Side-chain changes in an antibody against a Planktothrix YkgJ protein

The target is a YkgJ family cysteine cluster protein from Planktothrix. Its site combines helices and loops, with many acidic side chains alongside aromatic ones.

Target sequence: MTTWLCIKQCGACCHLDPSERPELDQYLAPKDLQLYLSLVGEDGWCINFDSETKECKIYDQRPRFCRVESDIFQELYGIEASELNDFAIDCCQQQIEGVYGDSSPEIERFNQAVGYES

Starting antibody Fv: VH: EVQLVESGGGLVQPGGSLRLSCAASGLTLSSYFMSWVRQAPGKGLEWVSVFYPTGSTKNADSVKGRFTISRDNSKNTLYLQMNSLRAEDTAVYYCARVGILNMLDVWGQGTTVTVSS VL: DIQMTQSPSSLSASVGDRVTITCRASQSISHRLNWYQQKPGKAPKLLIYAAKKLQSGVPSRFSGSGSGTDFTLTISSLQPEDFAIYYCQEYKVLDPPVTFGPGTKVDIK

All structures and binding effects here are computed estimates that no experiment has tested. Numbering is sequential along each chain. Antibody residues are labelled heavy-chain or light-chain, and all others belong to the target. Each variant is built on and compared with the parent, the best design so far.

1. Problem: Heavy-chain Tyr52 packs against Gln26 and Tyr27. Light-chain Arg32 forms salt bridges with Asp90 and Glu97, while light-chain Asp95 lies near the like-charged Glu23. Evaluate the effect of heavy-chain Y52M with light-chain R32Y and D95R on predicted affinity. Solution: It decreases sharply, and no reliable complex emerges. Losing the salt bridges and an aromatic ring may outweigh any relief of repulsion.

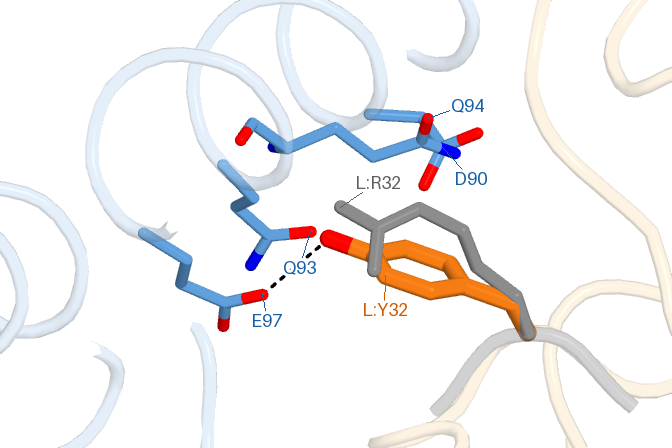
Light-chain R32Y near Asp90, Gln93, Gln94 and Glu97, with the old side chain gray, the new one orange and target residues blue. Each close-up shows one of several predicted models, with close polar atoms joined by dashes; the text follows the consensus of the predictions, so the two can differ.

2. Problem: Light-chain Ser30 hydrogen-bonds to Glu97, and light-chain Leu94 nestles against Tyr27, Tyr77 and Phe87. Would light-chain S30G and L94F, with heavy-chain Y52K beside Gln26 and Tyr27, disrupt binding? Solution: Yes, severely, the prediction says, leaving the docking uncertain. Glycine lacks the hydroxyl and lysine the flat packing face, but no single change can be blamed.

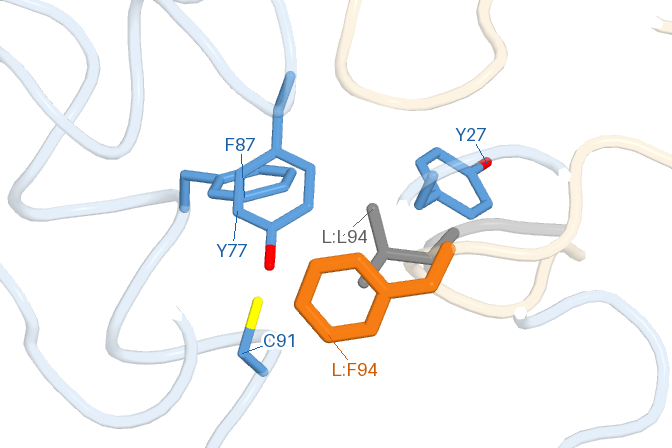
Light-chain L94F beside Tyr27, Tyr77, Phe87 and Cys91.

3. Problem: Light-chain Tyr91 hydrogen-bonds to Asp90. Which direction does predicted affinity move with light-chain Y91I, plus L94E at the aromatic patch and D95K near Glu23? Solution: Steeply downward, with no dependable binding geometry. Isoleucine cannot make that hydrogen bond, and a carboxylate is probably costly to bury among rings.

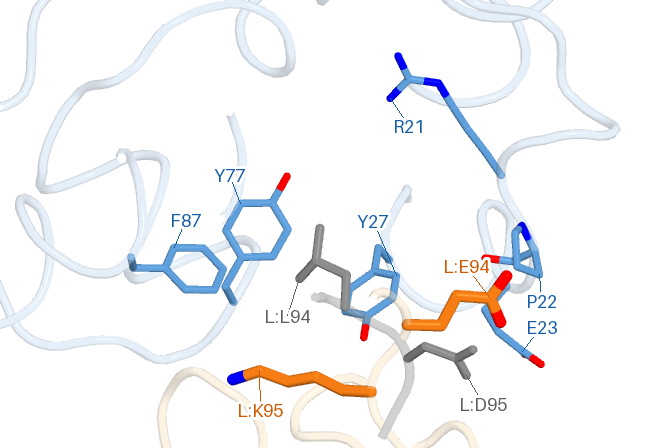
Light-chain L94E and D95K overlaid on the parent's pose, near Glu23, Tyr27, Tyr77 and Phe87.

4. Problem: Tell me whether light-chain S30Y and L94W, replacing a hydrogen bond partner of Glu97 and the leucine against Tyr27, Tyr77 and Phe87, affect binding. Solution: They seem to: predicted binding weakens greatly, and the antibody's placement is doubtful. Both side chains grow considerably, so crowding at either position is plausible.

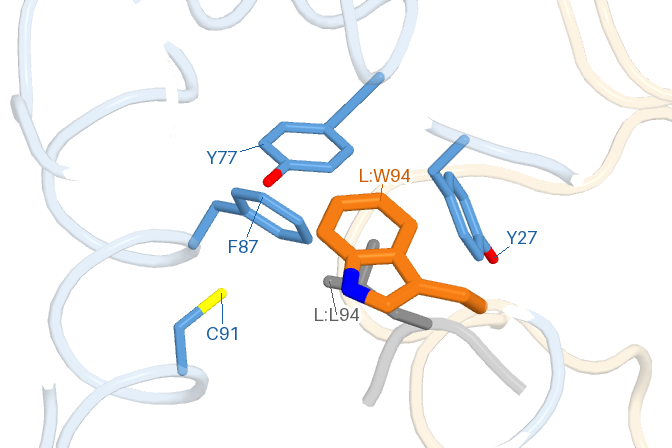
Light-chain L94W overlaid on the parent's pose, beside Tyr27, Tyr77, Phe87 and Cys91.

5. Problem: Light-chain His31 hydrogen-bonds to Asp90 and Gln93, and heavy-chain Tyr52 rests on Gln26 and Tyr27. Could you say whether heavy-chain Y52F with light-chain H31P is favourable for binding? Solution: No, it is predicted to be highly unfavourable, with no trustworthy complex. Phenylalanine drops only a hydroxyl, so proline is the stronger suspect: it cannot donate hydrogen bonds and may distort CDR-L1.

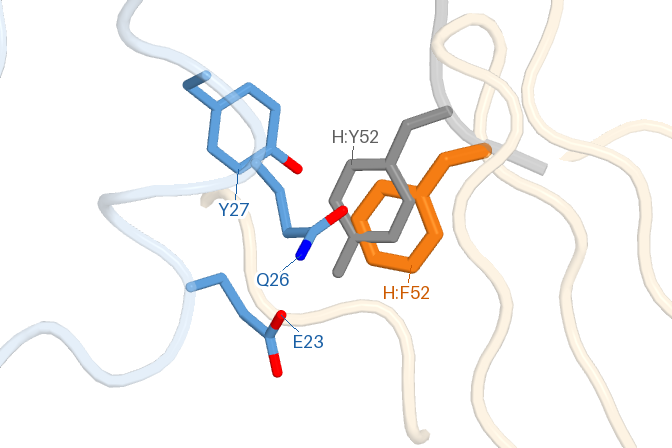
Heavy-chain Y52F near Glu23, Gln26 and Tyr27.

6. Problem: Light-chain Arg32 and Tyr91 both engage Asp90, and light-chain Leu94 meets the aromatic patch. Would the light-chain R32T, Y91M and L94E variant bind more weakly than the parent, or more strongly? Solution: Far more weakly, the model suggests, and it finds no convincing fit. Removing a positive charge and a hydroxyl while adding an acid probably suits this acidic surface poorly.

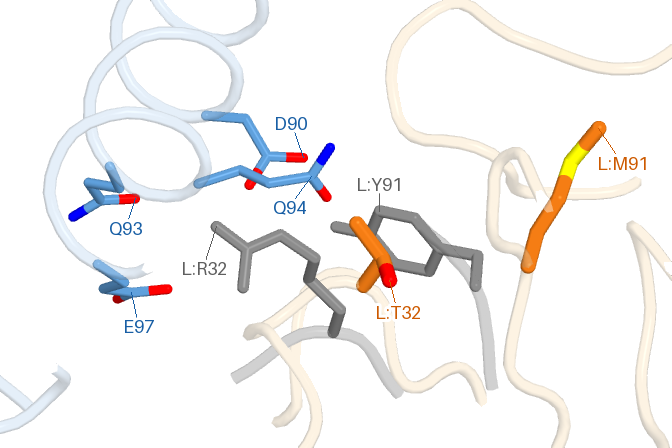
Light-chain R32T and Y91M overlaid on the parent's pose, near Asp90, Gln93, Gln94 and Glu97.

7. Problem: In CDR-L3, light-chain Lys92 grazes Gln94, light-chain Val93 fits against Phe87, Asp90, Cys91 and Gln94, and light-chain Leu94 adjoins the rings. Evaluate the effect of light-chain K92L, V93I and L94Y on predicted affinity. Solution: It decreases markedly, and the binding mode is unresolved. Enlarging neighbouring residues together may overfill a snug region.

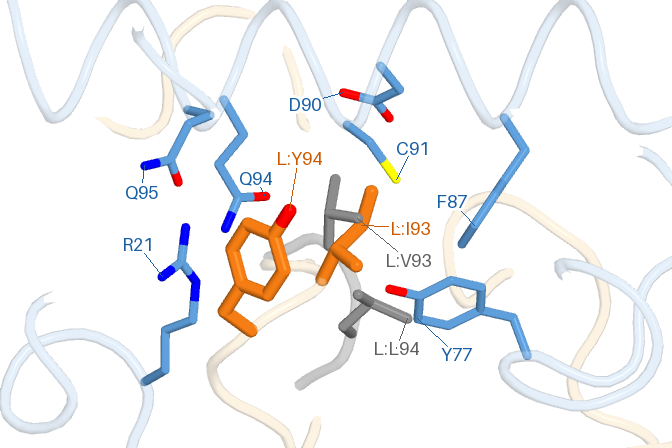
Light-chain L94Y and V93I near Tyr77, Phe87, Asp90, Cys91 and Gln94.

8. Problem: Heavy-chain Lys58 forms a salt bridge with Glu23, while light-chain Lys92 only brushes Gln94. Would heavy-chain K58D with light-chain K92Y disrupt binding? Solution: Yes, predicted binding suffers badly, with no credible docking. Aspartate likely turns attraction to Glu23 into repulsion, and both changes remove positive charge.

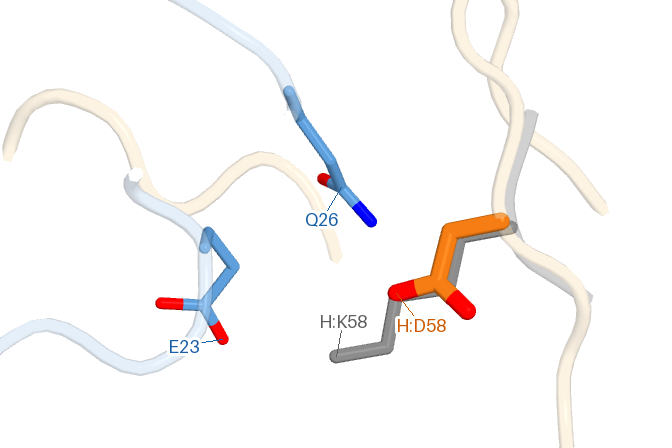
Heavy-chain K58D near Glu23 and Gln26.

9. Problem: Heavy-chain Ile100 packs against Ile79 and Glu83. Which direction does predicted affinity move with heavy-chain I100H, plus light-chain R32L opposite Asp90 and Glu97 and light-chain L94E among the rings? Solution: Far downward, with no settled complex. Lost salt bridges and a buried acid could explain this, leaving the histidine's own effect unknown.

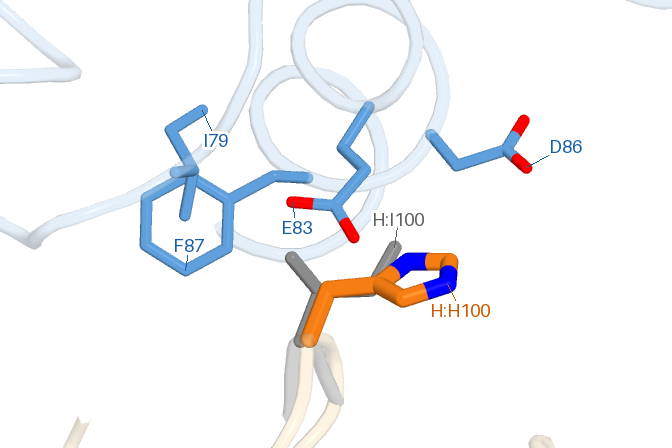
Heavy-chain I100H overlaid on the parent's pose, near Ile79, Glu83, Asp86 and Phe87.

10. Problem: Heavy-chain Thr57 lightly contacts Gln26, and light-chain Ser30 hydrogen-bonds to Glu97. Tell me whether heavy-chain T57Y with light-chain S30D affects binding. Solution: It seems to: modelled binding weakens drastically, and the arrangement is unreliable. An aspartate facing Glu97 is probably repelled, though the bulky tyrosine may contribute.

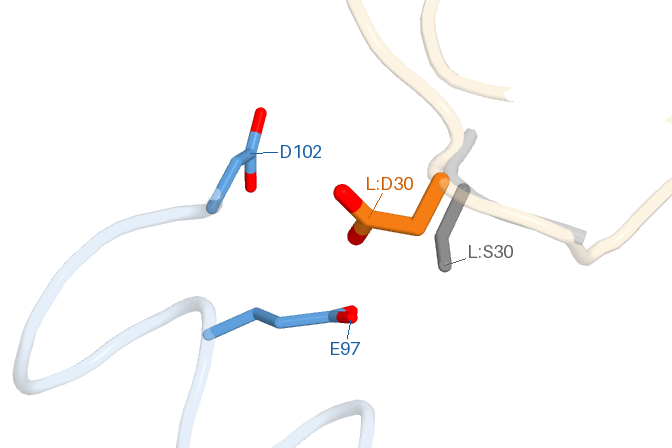
Light-chain S30D near Glu97 and Asp102.

11. Problem: Heavy-chain Ile100 touches Ile79 and Glu83, and light-chain Asp95 sits close to Glu23. Could you say whether heavy-chain I100H with light-chain D95L is favourable for binding? Solution: Yes, it is predicted to be favourable, and this variant becomes the parent. The histidine packs against Glu83 and Phe87, the leucine rests on Glu23, and light-chain Arg32 gains a hydrogen bond to the Asp90 backbone. Trading repulsion for packing plausibly helps, although the changes share the credit.

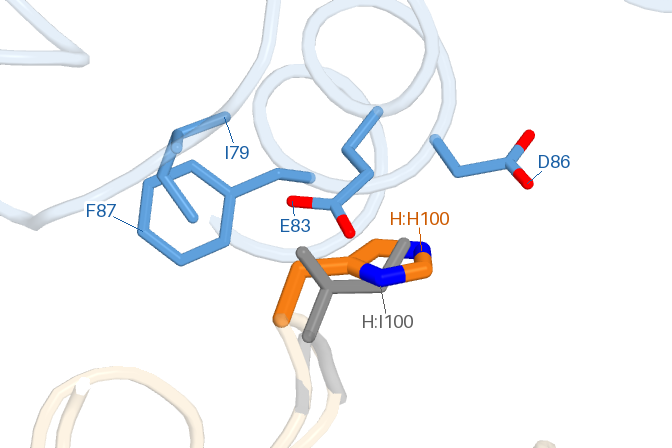
Heavy-chain I100H near Ile79, Glu83, Asp86 and Phe87.

12. Problem: Heavy-chain Lys58 pairs with Glu23, and light-chain Pro96 skims Tyr27. Would the variant with heavy-chain K58N and light-chain P96M bind more weakly than the parent, or more strongly? Solution: More strongly, by prediction, so both changes carry forward. The asparagine and the methionine's backbone hydrogen-bond to Glu23, and heavy-chain Tyr52 now packs there too. Light-chain Leu94 reaches Cys91 but loses its backbone bond to Tyr27. Neutral partners can apparently replace the salt bridge.

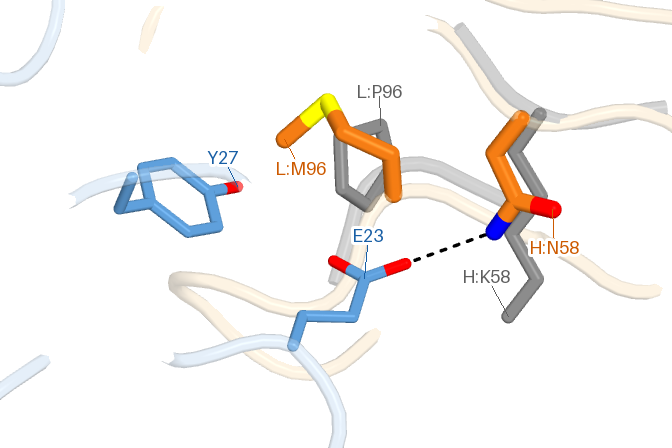
Heavy-chain K58N and light-chain P96M near Glu23 and Tyr27.

13. Problem: Heavy-chain Tyr52 now hydrogen-bonds to Glu23 besides packing on Gln26 and Tyr27, and light-chain Arg32 holds Asp90 and Glu97. Evaluate the effect of heavy-chain Y52S with light-chain R32K on predicted affinity. Solution: It decreases heavily, with no secure placement. Serine loses the ring, and lysine, though positive, may not span both acids as arginine does.

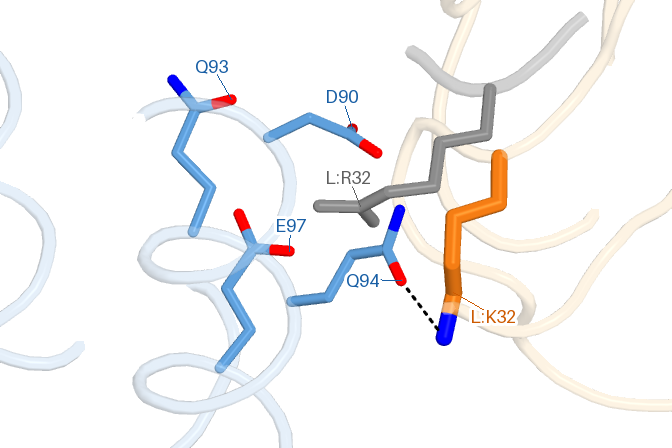
Light-chain R32K near Asp90, Gln93, Gln94 and Glu97.

14. Problem: Light-chain Tyr91 hydrogen-bonds to Asp90, and light-chain Leu94 contacts Tyr27, Tyr77, Phe87 and Cys91. Would light-chain Y91L and L94F disrupt binding? Solution: Yes, the predicted loss is large and the complex poorly defined. The missing hydroxyl may be responsible, or phenylalanine may fit badly in this version of the loop.

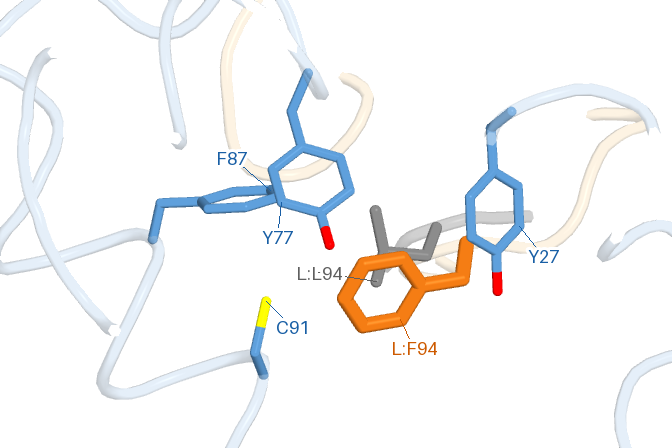
Light-chain L94F beside Tyr27, Tyr77, Phe87 and Cys91.

15. Problem: Heavy-chain Leu101 packs on Asp90, light-chain Leu94 fills the aromatic patch, and the light-chain Met96 backbone bonds to Glu23. Which direction does predicted affinity move with heavy-chain L101Y and light-chain L94M and M96R? Solution: Strongly downward. The tyrosine adds contact with Asp86, and the new methionine makes a backbone bond to Tyr27 but loses Phe87 and Cys91. The new arginine makes only glancing contacts, and light-chain Arg32 loses its bond to the Asp90 backbone. These losses may outweigh the gains.

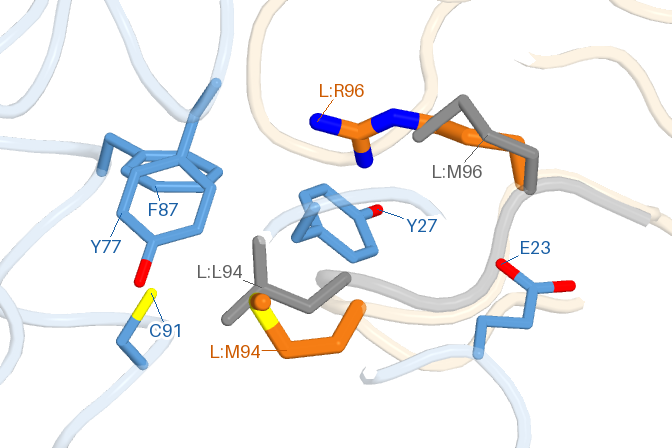
Light-chain L94M and M96R near Glu23, Tyr27, Tyr77, Phe87 and Cys91.

16. Problem: Heavy-chain Ser56 packs on Gln26, light-chain Met96 bonds to Glu23, and light-chain Val98 has no lasting target contact. Tell me whether heavy-chain S56G with light-chain M96P and V98L affects binding. Solution: It seems to: predicted binding weakens. Glycine scarcely reaches Gln26, proline only grazes Glu23, and the new leucine stays out of contact. Light-chain Leu94 regains its Tyr27 backbone bond but leaves Cys91, and CDR-H2 loses packing on Glu23 and Tyr27. Thinner packing is a likely cause.

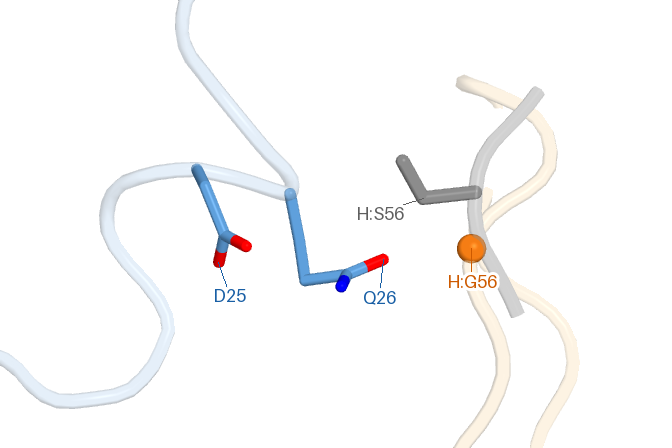
Heavy-chain S56G near Asp25 and Gln26.

17. Problem: Light-chain Leu94 lies against the rings and Cys91, light-chain Met96 bonds to Glu23, and light-chain Pro97 brushes that same glutamate. Could you say whether light-chain L94F, M96K and P97V are favourable for binding? Solution: Yes, they are predicted to be favourable and are kept. The phenylalanine packs against Glu23, Tyr27, Tyr77 and Cys91 and makes a backbone bond to Tyr27. The lysine only skims Tyr27, and the valine has no stable contact. Heavy-chain Ser56 gains a bond to the Gln26 backbone, while the hydrogen bonds to Glu23 disappear. Since light-chain L94F also appears in much weaker variants, its company evidently matters: removing the proline may let the loop seat the ring.

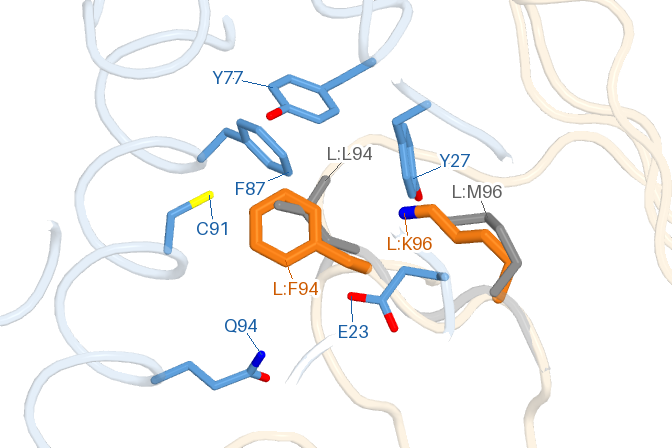
Light-chain L94F and M96K near Glu23, Tyr27, Tyr77, Phe87, Cys91 and Gln94.

Variant 17 is the best overall, predicted to bind far better than the start through a confidently modelled interface. It carries heavy-chain K58N and I100H and light-chain L94F, D95L, P96K and P97V.

Final design: VH: EVQLVESGGGLVQPGGSLRLSCAASGLTLSSYFMSWVRQAPGKGLEWVSVFYPTGSTNNADSVKGRFTISRDNSKNTLYLQMNSLRAEDTAVYYCARVGHLNMLDVWGQGTTVTVSS VL: DIQMTQSPSSLSASVGDRVTITCRASQSISHRLNWYQQKPGKAPKLLIYAAKKLQSGVPSRFSGSGSGTDFTLTISSLQPEDFAIYYCQEYKVFLKVVTFGPGTKVDIK

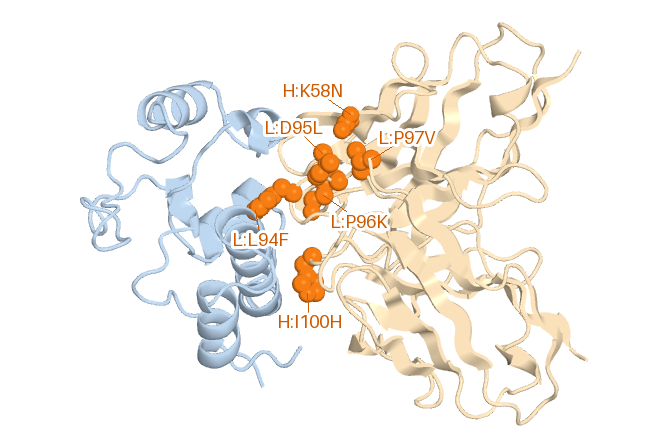
The final complex, with the target pale blue, the antibody pale orange and side chains differing from the start as orange spheres.

The predictions favour hydrogen bond donors and positive charge facing the target's acids. Light-chain Arg32 spans Asp90 and Glu97, supported by light-chain His31 and Tyr91 at Asp90 and light-chain Ser30 at Glu97. Further out, light-chain Lys53 pairs with Asp86, light-chain Ser28 bonds to Asp102, and heavy-chain Tyr32 bonds to Glu80. Heavy-chain His100 and Leu101 supply packing on Glu83 and Asp90.

Around Tyr27, Tyr77, Phe87 and Cys91, the predictions favour nonpolar packing from heavy-chain Phe33 and light-chain Val93 and Phe94, the last together with its altered loop. Gln26 suits heavy-chain Tyr52 and the small polar heavy-chain Thr54 and Ser56. Glu23 accepts neutral neighbours and needs no salt bridge.

They disfavour acids at light-chain positions 30 and 94 or heavy-chain position 58, proline at light-chain position 31, and replacing heavy-chain Tyr52 or light-chain Arg32 or Tyr91. Every variant combines changes, so each single-position preference remains an inference.